# Shaping a helical minibinder against a Streptomyces SUKH-4 immunity protein

A tyrosine, able to offer both an aromatic face and a hydrogen bond, stands on a strand in the site examined here on the SUKH-4 immunity protein from Streptomyces. Around it lie polar and hydrophobic strand residues, bordered by loops.

The target sequence, possibly a single domain of the protein: MILELLPEVGVATLRLGMSADDAVGAARELGFAPSDPDYGDAPGQVLCEHAESQTEFNLGFTKGALTDIHVYRFRVEDADVAVVLDGFDVFRTPSEELLERLEERGHTVEQNDDGVDTLPDLRVILSNESSFDYPMDEEGDPIYFDYALVTSVDFRGPRGD

The starting design, a 69-residue minibinder: QKEEEKEEIIEILRALYRIASELMEEFEEILEEIEDDDEDEEETEEKENFLLWLLVFLSFQLYFFRRQQ

Modelled complex:
């Protein structure tokens, strides 16, 4: 299964601007089930899991519309799931290499004070600060990103602070 | 017993996420009405960015607590 990160559009068949029912419906068609199927009329977020791979979406809503799609890395290393941004396998490309390749394609890469990587031109956030047992190097640092966010929010790094 | 405590923590995190999301919505409405280069705009943008990072953090906590078994 290929889950394409589509900046300013969505992830796979999920679209920014969807209602909660439409977004959860699209997630179910991908094989993701909501952790709380009784999420109500106006949820702030709905967490959905693909049980086979343990890949997850956290679907964030503002004013009843999907504005944030958080994607969490599968914990089954041989899972038939690829999360793709601009043709790169986000969760299987070493994080430093991925950022270099994205910069080579003309994307802006910024890092906040906590070491979280951002792509403000794309409204995408990437992180590898998980405390779980993901693949790690000899120094105990994560090799891959374990989180991606596609958001409709216009964010910026610090300006001269 | 242990599972009941995890469910309570998860519900607290969901409530915090909802509160942060609602506050971010309020700040986005304020930003739509503020003129460019206003000092209030910059302060509001900083608060909105903080709330975005809080949502990211809360989303991680929800994920991690669900997987601690």
């Amino acid at each position: 299964m290929i889950l394409e990160l589509l900046p300013e559009v969505g992830v796979a068949t999920l679209r920014l601007g969807m209602s909660a029912d439409d977004a959860v419906g699209a997630a179910r068609e991908l094989g993701f089930a909501p952790s709380d199927p009784d999420y109500g009329d106006a949820p702030g977020q709905v967490l959905c899991e693909h049980a086979e791979s343990q890949t997850e979406f956290n679907l964030g809503f503002t004013k009843g519309a999907l504005t944030d799609i958080h994607v969490y890395r599968f914990r089954v290393e041989d899972a038939d799931v690829a999360v793709v941004l601009d043709g790169f396998d986000v969760f299987r490309t070493p994080s430093e290499e991925l950022l270099e390749r994205l910069e080579e394609r003309g994307h802006t890469v910024e890092q906040n004070d906590d070491g979280v990587d951002t792509l403000p031109d794309l409204r995408v956030i990437l992180s590898n600060e998980s405390s779980f047992d993901y693949p790690m190097d000899e120094e105990g640092d994560p090799i891959y990103f374990d989180y991606a966010l596609v958001t409709s929010v216009d964010f910026r790094g610090p300006r001269g602070d | 017993q242990k599972e009941e405590e995890k469910e309570e923590i998860i519900e607290i995190l969901r409530a915090l996420y909802r509160i942060a999301s609602e506050l971010m919505e309020e700040f986005e409405e304020i930003l739509e009405e503020i003129e460019d280069d206003d000092e209030d705009e910059e302060e509001t943008e900083e608060k909105e960015n903080f709330l975005l990072w809080l949502l990211v953090f809360l989303s991680f906590q929800l994920y991690f607590f669900r997987r601690q078994q």

Every structure and outcome described here is computed, and none is a laboratory measurement. Each candidate applies swaps to the working design, the best one so far. At the outset, the binder has no reliably predicted position on the target.

## R14H and F64Y

With R14H in the binder's first helix and F64Y in its second, predicted binding is about the same. Neither version settles on the target, so there are no contacts to compare, and the starting sequence remains the working design.

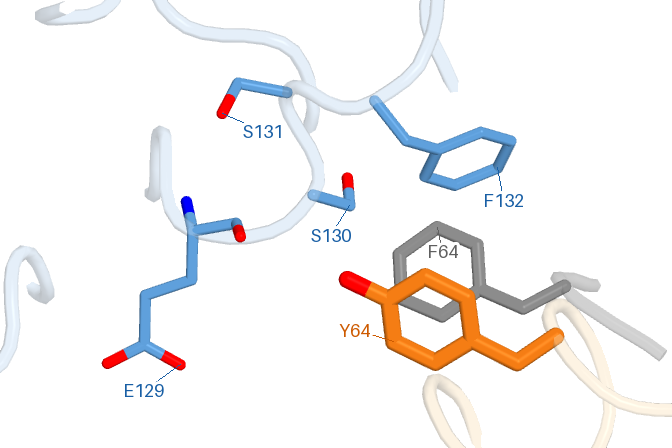
Binder swap F64Y is shown by target E129, S130, S131 and F132, with the old side chain gray, the new one orange and the target's residues blue. These views use one predicted model apiece and draw its polar contacts as dashes; some don't hold up in repeat predictions, and the text doesn't count them.

## Y63H and R67K

Y63H and R67K, both in the second helix, make a far better predicted binder. A defined complex appears, in which binder H63 hydrogen-bonds to target E56 and rests against Y72, while binder K67 forms a salt bridge with target E49. A compact polar ring and a flexible cation plausibly suit this acidic patch, though their contributions cannot be separated. Both swaps enter the working design.

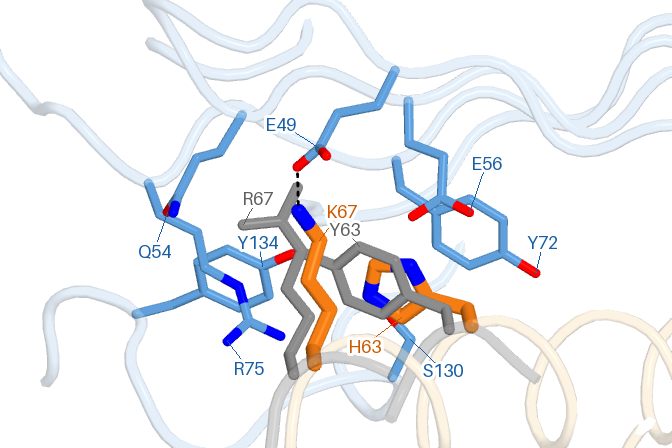
Binder swaps R67K and Y63H are shown with target E49, Q54, E56, Y72 and R75.

## Y17F and V56I

The candidate carrying Y17F and V56I is expected to be a much weaker binder, and is dropped. In the working design, Y17 of the first helix lies against target G44, Q45 and G60 and hydrogen-bonds to H70, while V56 of the second touches target Y147. After the swaps, the binder cannot be placed reliably. Phenylalanine lacks the hydroxyl for that hydrogen bond, a possible cause, although the larger isoleucine arrives with it.

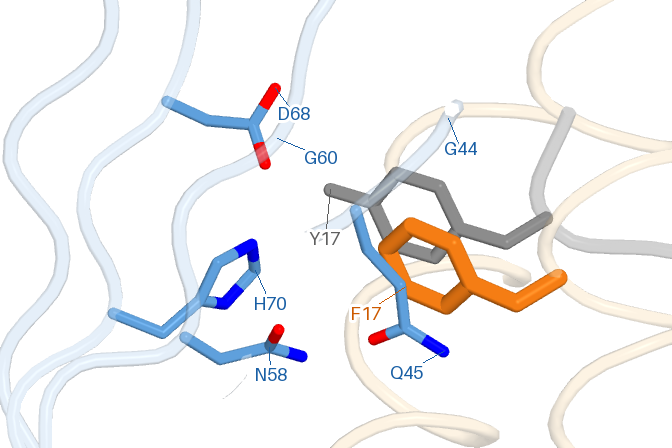
Binder swap Y17F is shown with target G44, Q45, G60 and H70.

## R18N and W53G

R18N with W53G is expected to hurt greatly. Binder R18 hydrogen-bonds to the backbone of target A42 and touches G44, and binder W53 covers target N112, V116, T118 and I125. No dependable complex survives their replacement, and neither swap is kept. Glycine removes a broad hydrophobic surface and tends to destabilize helices, making it the likelier culprit.

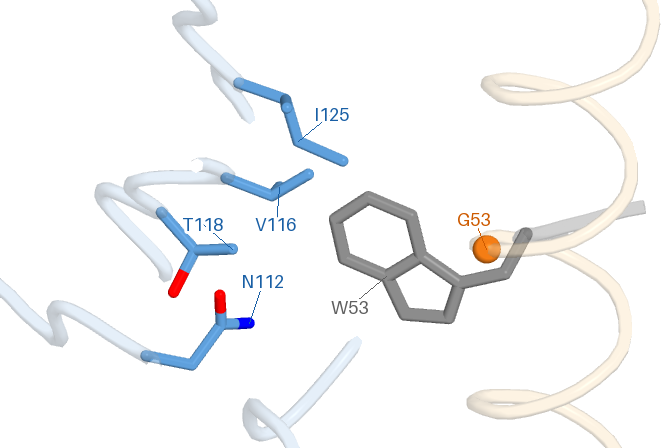
Binder swap W53G is shown with target N112, V116, T118 and I125.

## R18Y and F64H

Combining R18Y and F64H gives a poorer predicted binder. Binder Y18 still touches target G44 but lacks arginine's hydrogen bond to A42. In the second helix, F64 lies against target F132, whereas the smaller, more polar H64 finds no lasting partner. Either loss could account for the decline, and the working design stands.

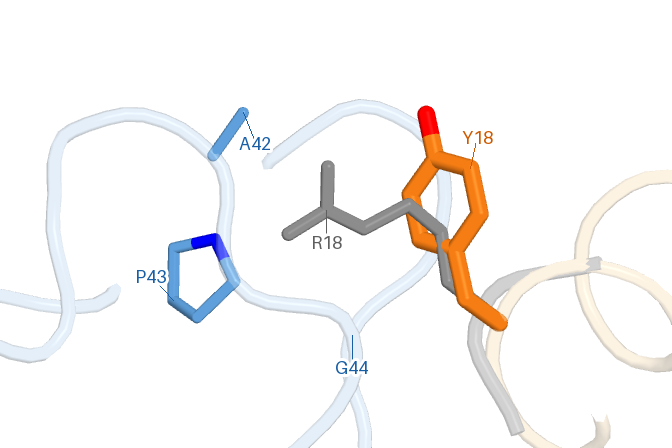
Binder swap R18Y is shown with target A42, P43 and G44.

## R18M and F60M

R18M and F60M yield a far poorer predicted binder and are discarded. The working design's F60 sets its ring against target Y72 and Y147, while its backbone hydrogen-bonds to Y72. The candidate has no well-defined placement. Methionine offers neither that flat ring nor the hydrogen-bonding side chain of binder R18, so both helices may lose support.

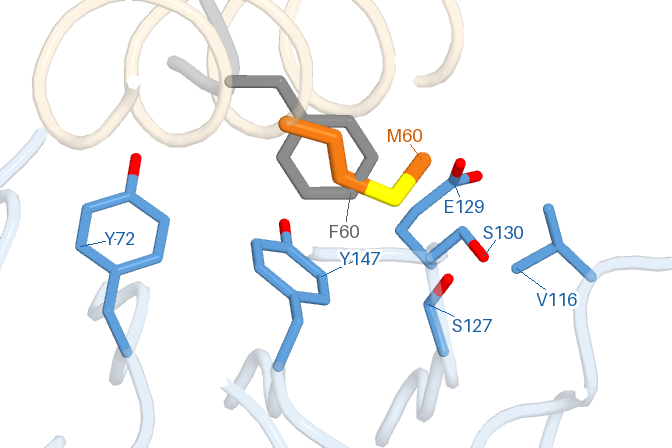
Binder swap F60M is shown with target Y72, S127, E129 and Y147.

## S59K and F60K

Introducing S59K and F60K is expected to weaken binding severely. Binder S59 sits close against the target's strands, hydrogen-bonding to N58, H70 and Y72. With lysines at both positions, the model no longer places the binder with confidence. A long chain probably cannot fit where serine does, though the loss of the F60 ring may contribute. The working design is unchanged.

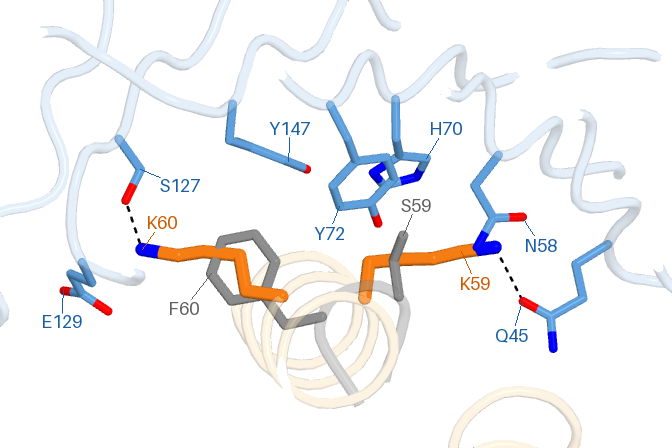
Binder swaps F60K and S59K are shown with target N58, H70, Y72 and Y147.

## N49K and F60M

The candidate with N49K and F60M is expected to be a weaker binder. Binder N49, in the second helix, only grazes target D154 and F155, whereas K49 rests on F155. Binder M60 keeps contact with Y147 but loses Y72, and the hydrogen bond from the S59 side chain to Y72 also goes.

Elsewhere, binder K67 gains a salt bridge to E56, but R14 loses one to D36 and L62 leaves Q45. The loosening around target Y72 may outweigh the gains, and neither swap is retained.

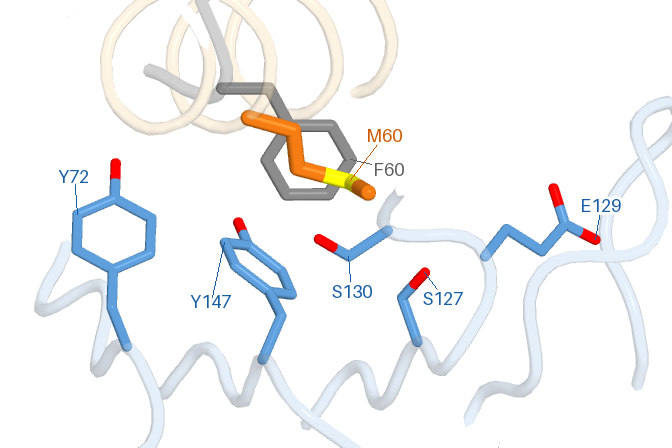
Binder swap F60M is shown with target Y72, S130 and Y147.

## N49Q and R66H

N49Q and R66H produce a better predicted binder. Glutamine, longer than asparagine, reaches target F155. Binder H66 keeps arginine's contact with target L47 but gives up its salt bridges to E49 and E56. Neighboring K67 now pairs with E56 and hydrogen-bonds to the backbone of Q54, suggesting that one well-placed cation can serve this patch.

The pair is carried forward, even though binder R18 loses its hydrogen bond to A42 and W53 slips off N112.

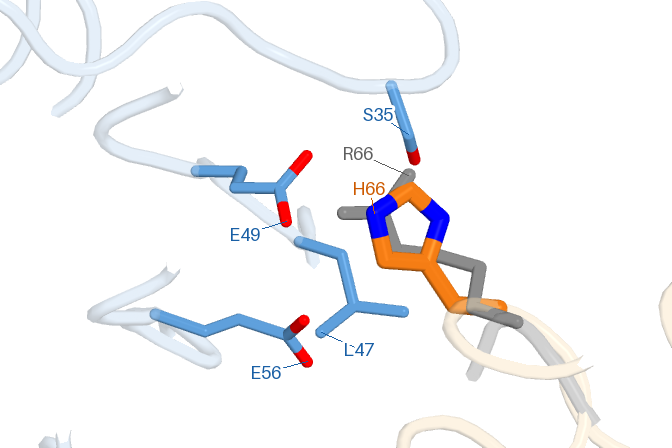
Binder swap R66H is shown with target S35, L47, E49 and E56.

## Y17F and H66R

Y17F together with H66R is expected to hurt badly, and both are rejected. The binder's position becomes uncertain, leaving no trace of the Y17 hydrogen bond to target H70 or the H66 contact with L47. Because arginine at 66 is compatible with a defined complex in an earlier working design, suspicion falls mainly on the missing hydroxyl.

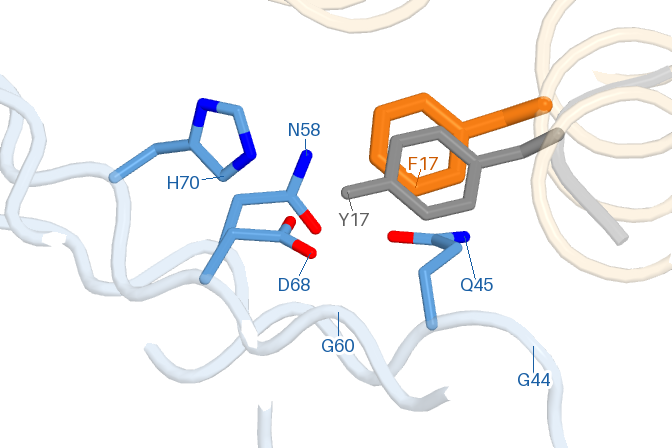
Binder swap Y17F is shown with target G44, Q45, G60 and H70.

## R14L and H63E

With R14L and H63E, the candidate is a far poorer predicted binder. Binder R14 forms a salt bridge with target D36, and H63 engages E56 and Y72; after the swaps, no credible complex emerges. Leucine cannot pair with aspartate, and glutamate would bring negative charge beside E56. Both look unsuited to these acidic surroundings, and neither is adopted.

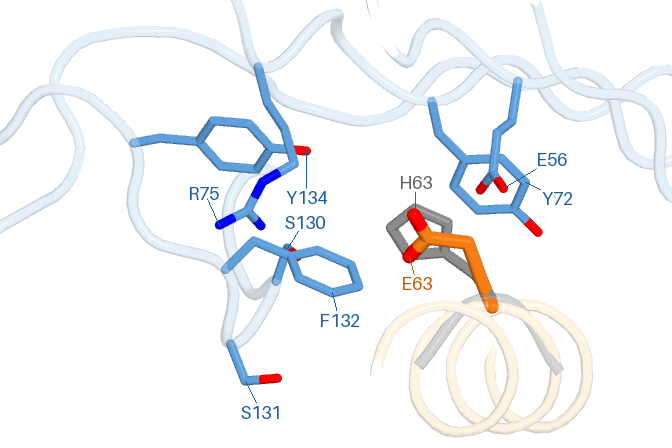
Binder swap H63E is shown with target E56, Y72 and R75.

## L55W and F64Y

L55W and F64Y are expected to make a much weaker binder. In the working design, L55 only brushes target D68 and H70, and F64 meets F132. The candidate has no reliable placement and is set aside. Tryptophan may be too bulky here, or the added hydroxyl may be unwelcome beside F132, but the contacts do not decide between these readings.

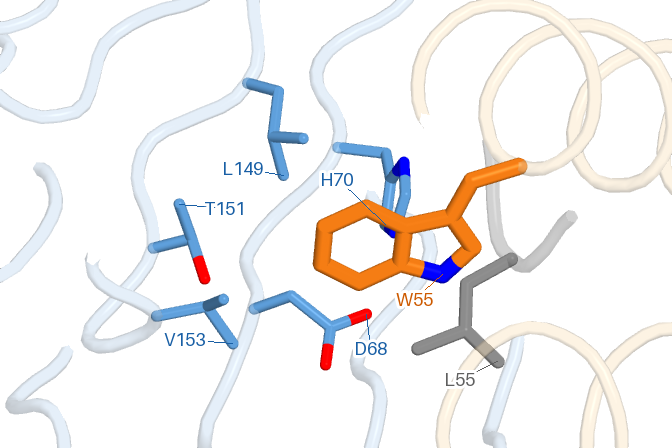
Binder swap L55W is shown with target D68, H70 and L149.

## E25D and F60K

E25D with F60K gives a poorer predicted binder. In the first helix, D25 preserves glutamate's contacts with target T62 and K63 and adds a salt bridge to K63. Binder K60 retains Y147 and the backbone hydrogen bond to Y72, and gains a hydrogen bond to S127, but no longer lies against Y72 or S130.

Binder R18 regains A42 while leaving G44, W53 loses V116 and T118, and K67 touches E56 but nears the like-charged R75. Lost packing and repulsion may outweigh the new polar bonds, and the working design stays.

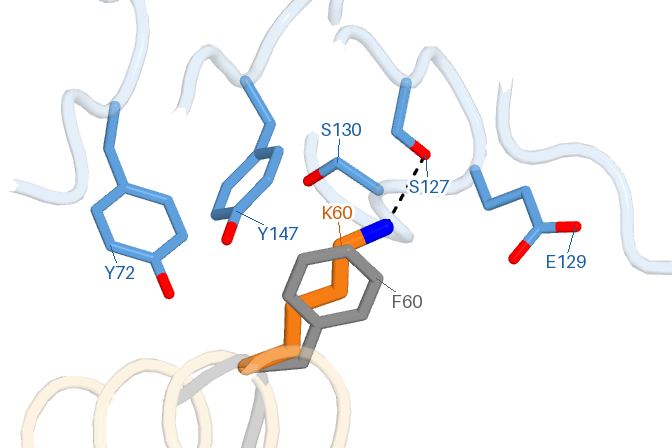
Binder swap F60K is shown with target Y72, S127, S130 and Y147.

## L55F and V56I

The swaps L55F and V56I are expected to help. Binder F55, like leucine, makes only slight contact with target D68 and H70. I56 keeps Y147 and extends to L149, so its extra carbon plausibly fills hydrophobic space. Binder H66 gains a hydrogen bond to E56, which K67 also touches, while contacts from E25 to T62, E29 to K63 and E48 to V153 lapse.

Both swaps join the working design. The result also points to Y17F as the likelier problem in its earlier pairing with V56I.

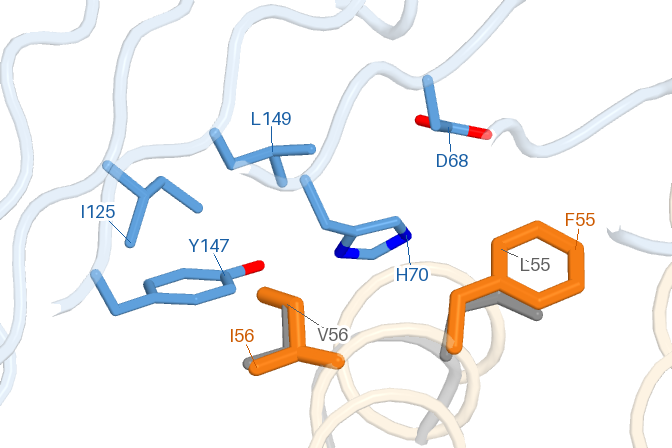
Binder swaps V56I and L55F are shown with target D68, H70, Y147 and L149.

## E25D and F60R

E25D and F60R are expected to make a stronger binder. Binder D25 stays against target K63 and adds a hydrogen bond to its backbone. In this working design, F60 rests only on S130, apart from its backbone hydrogen bond to Y72. R60 keeps that bond, lies against Y72, E129 and Y147, and forms salt bridges with E129 and D146. Binder F64 and H66 also pick up S131 and S35, respectively, while K67 leaves R75.

Arginine's flat, charged end apparently combines ring-like packing with charge pairing, which lysine and methionine do not achieve here. The lysine candidate that shares E25D supports this reading, although it differs at positions 55 and 56. Both swaps are kept.

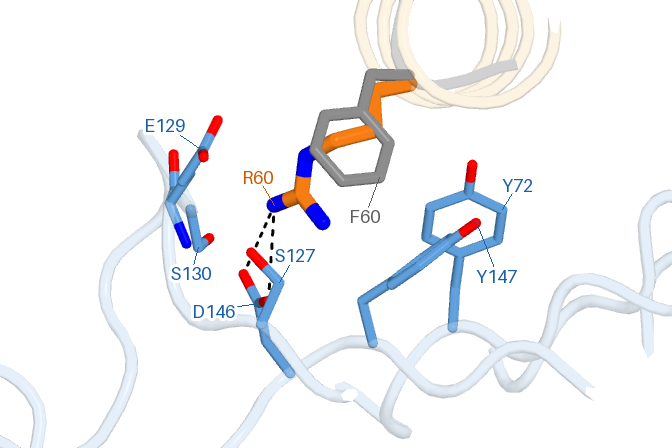
Binder swap F60R is shown with target Y72, E129, D146 and Y147.

## Y17F and F27L

Y17F paired with F27L is expected to hurt. Binder F17 remains against target G44 and Q45 but loses G60 and the hydrogen bond to H70, while R60 gains a hydrogen bond to S127. Position 27 has no persistent target contact with either side chain. This is the clearest case for the hydroxyl, although F27L could affect the binder's own fold. Neither swap is carried forward.

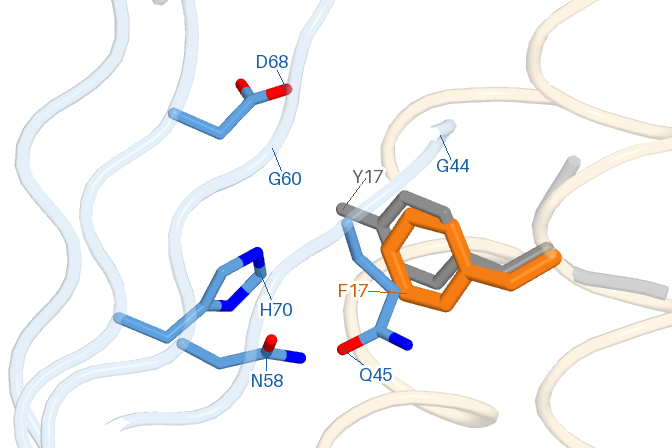
Binder swap Y17F is shown with target G44, Q45, G60 and H70.

## Y17F and R18D

Y17F with R18D makes a far poorer predicted binder. Binder F17 again loses target G60 and H70. Where R18 only skims A42 and G44, D18 hydrogen-bonds to the G44 backbone; R14 also gains a hydrogen bond to S35, and F64 leaves S131. These small shifts do not explain the size of the decline, though the charge reversal may add to the cost. The working design stands.

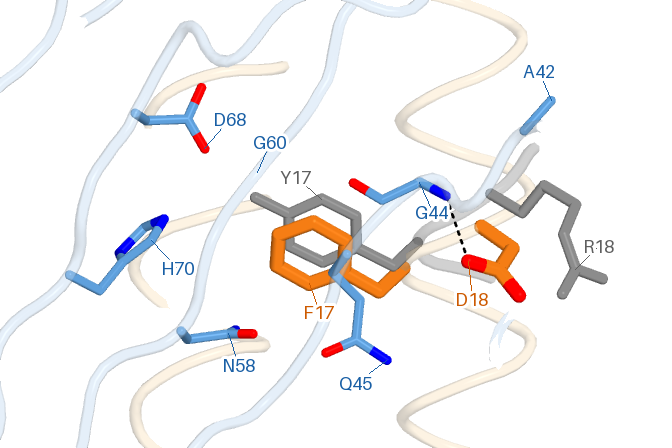
Binder swaps Y17F and R18D are shown with target A42, G44, G60 and H70.

## What the target asks of a binder

The best design carries E25D, N49Q, L55F, V56I, F60R, Y63H, R66H and K67 in place of R67. It is a far better predicted binder than the start, with a confidently modelled interface.

Its sequence: QKEEEKEEIIEILRALYRIASELMDEFEEILEEIEDDDEDEEETEEKEQFLLWLFIFLSRQLHFFHKQQ

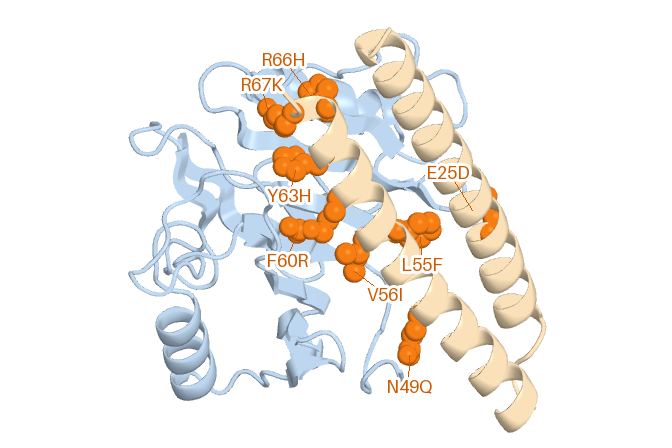
The final complex shows the target in pale blue and the binder in pale orange, with side chains that differ from the start as orange spheres.

The predictions favor a second helix organized around target Y72, with a small hydrogen-bonding serine at binder position 59, arginine at 60 reaching E129 and D146, and histidine at 63 linking Y72 and E56. Binder H66 and K67 suit the acidic E49 and E56 patch. Hydrophobic support comes from binder L52 against T151, V153 and F155, W53 against V116, T118 and I125, I56 against Y147 and L149, and F64 against F132.

On the first helix, they favor tyrosine at 17 for its hydrogen bond to target H70, a cation at 14 facing D36, and acidic residues at 25, 29 and 32 around target K63.

The predictions disfavor phenylalanine at binder position 17, and methionine or lysine at 60, in every pairing tried. They also argue, less directly, against replacing R18 or F64, stripping the side chain from W53, enlarging S59, putting tryptophan at 55 or placing an acid at 63. Because the swaps come in pairs, each of these preferences remains an inference.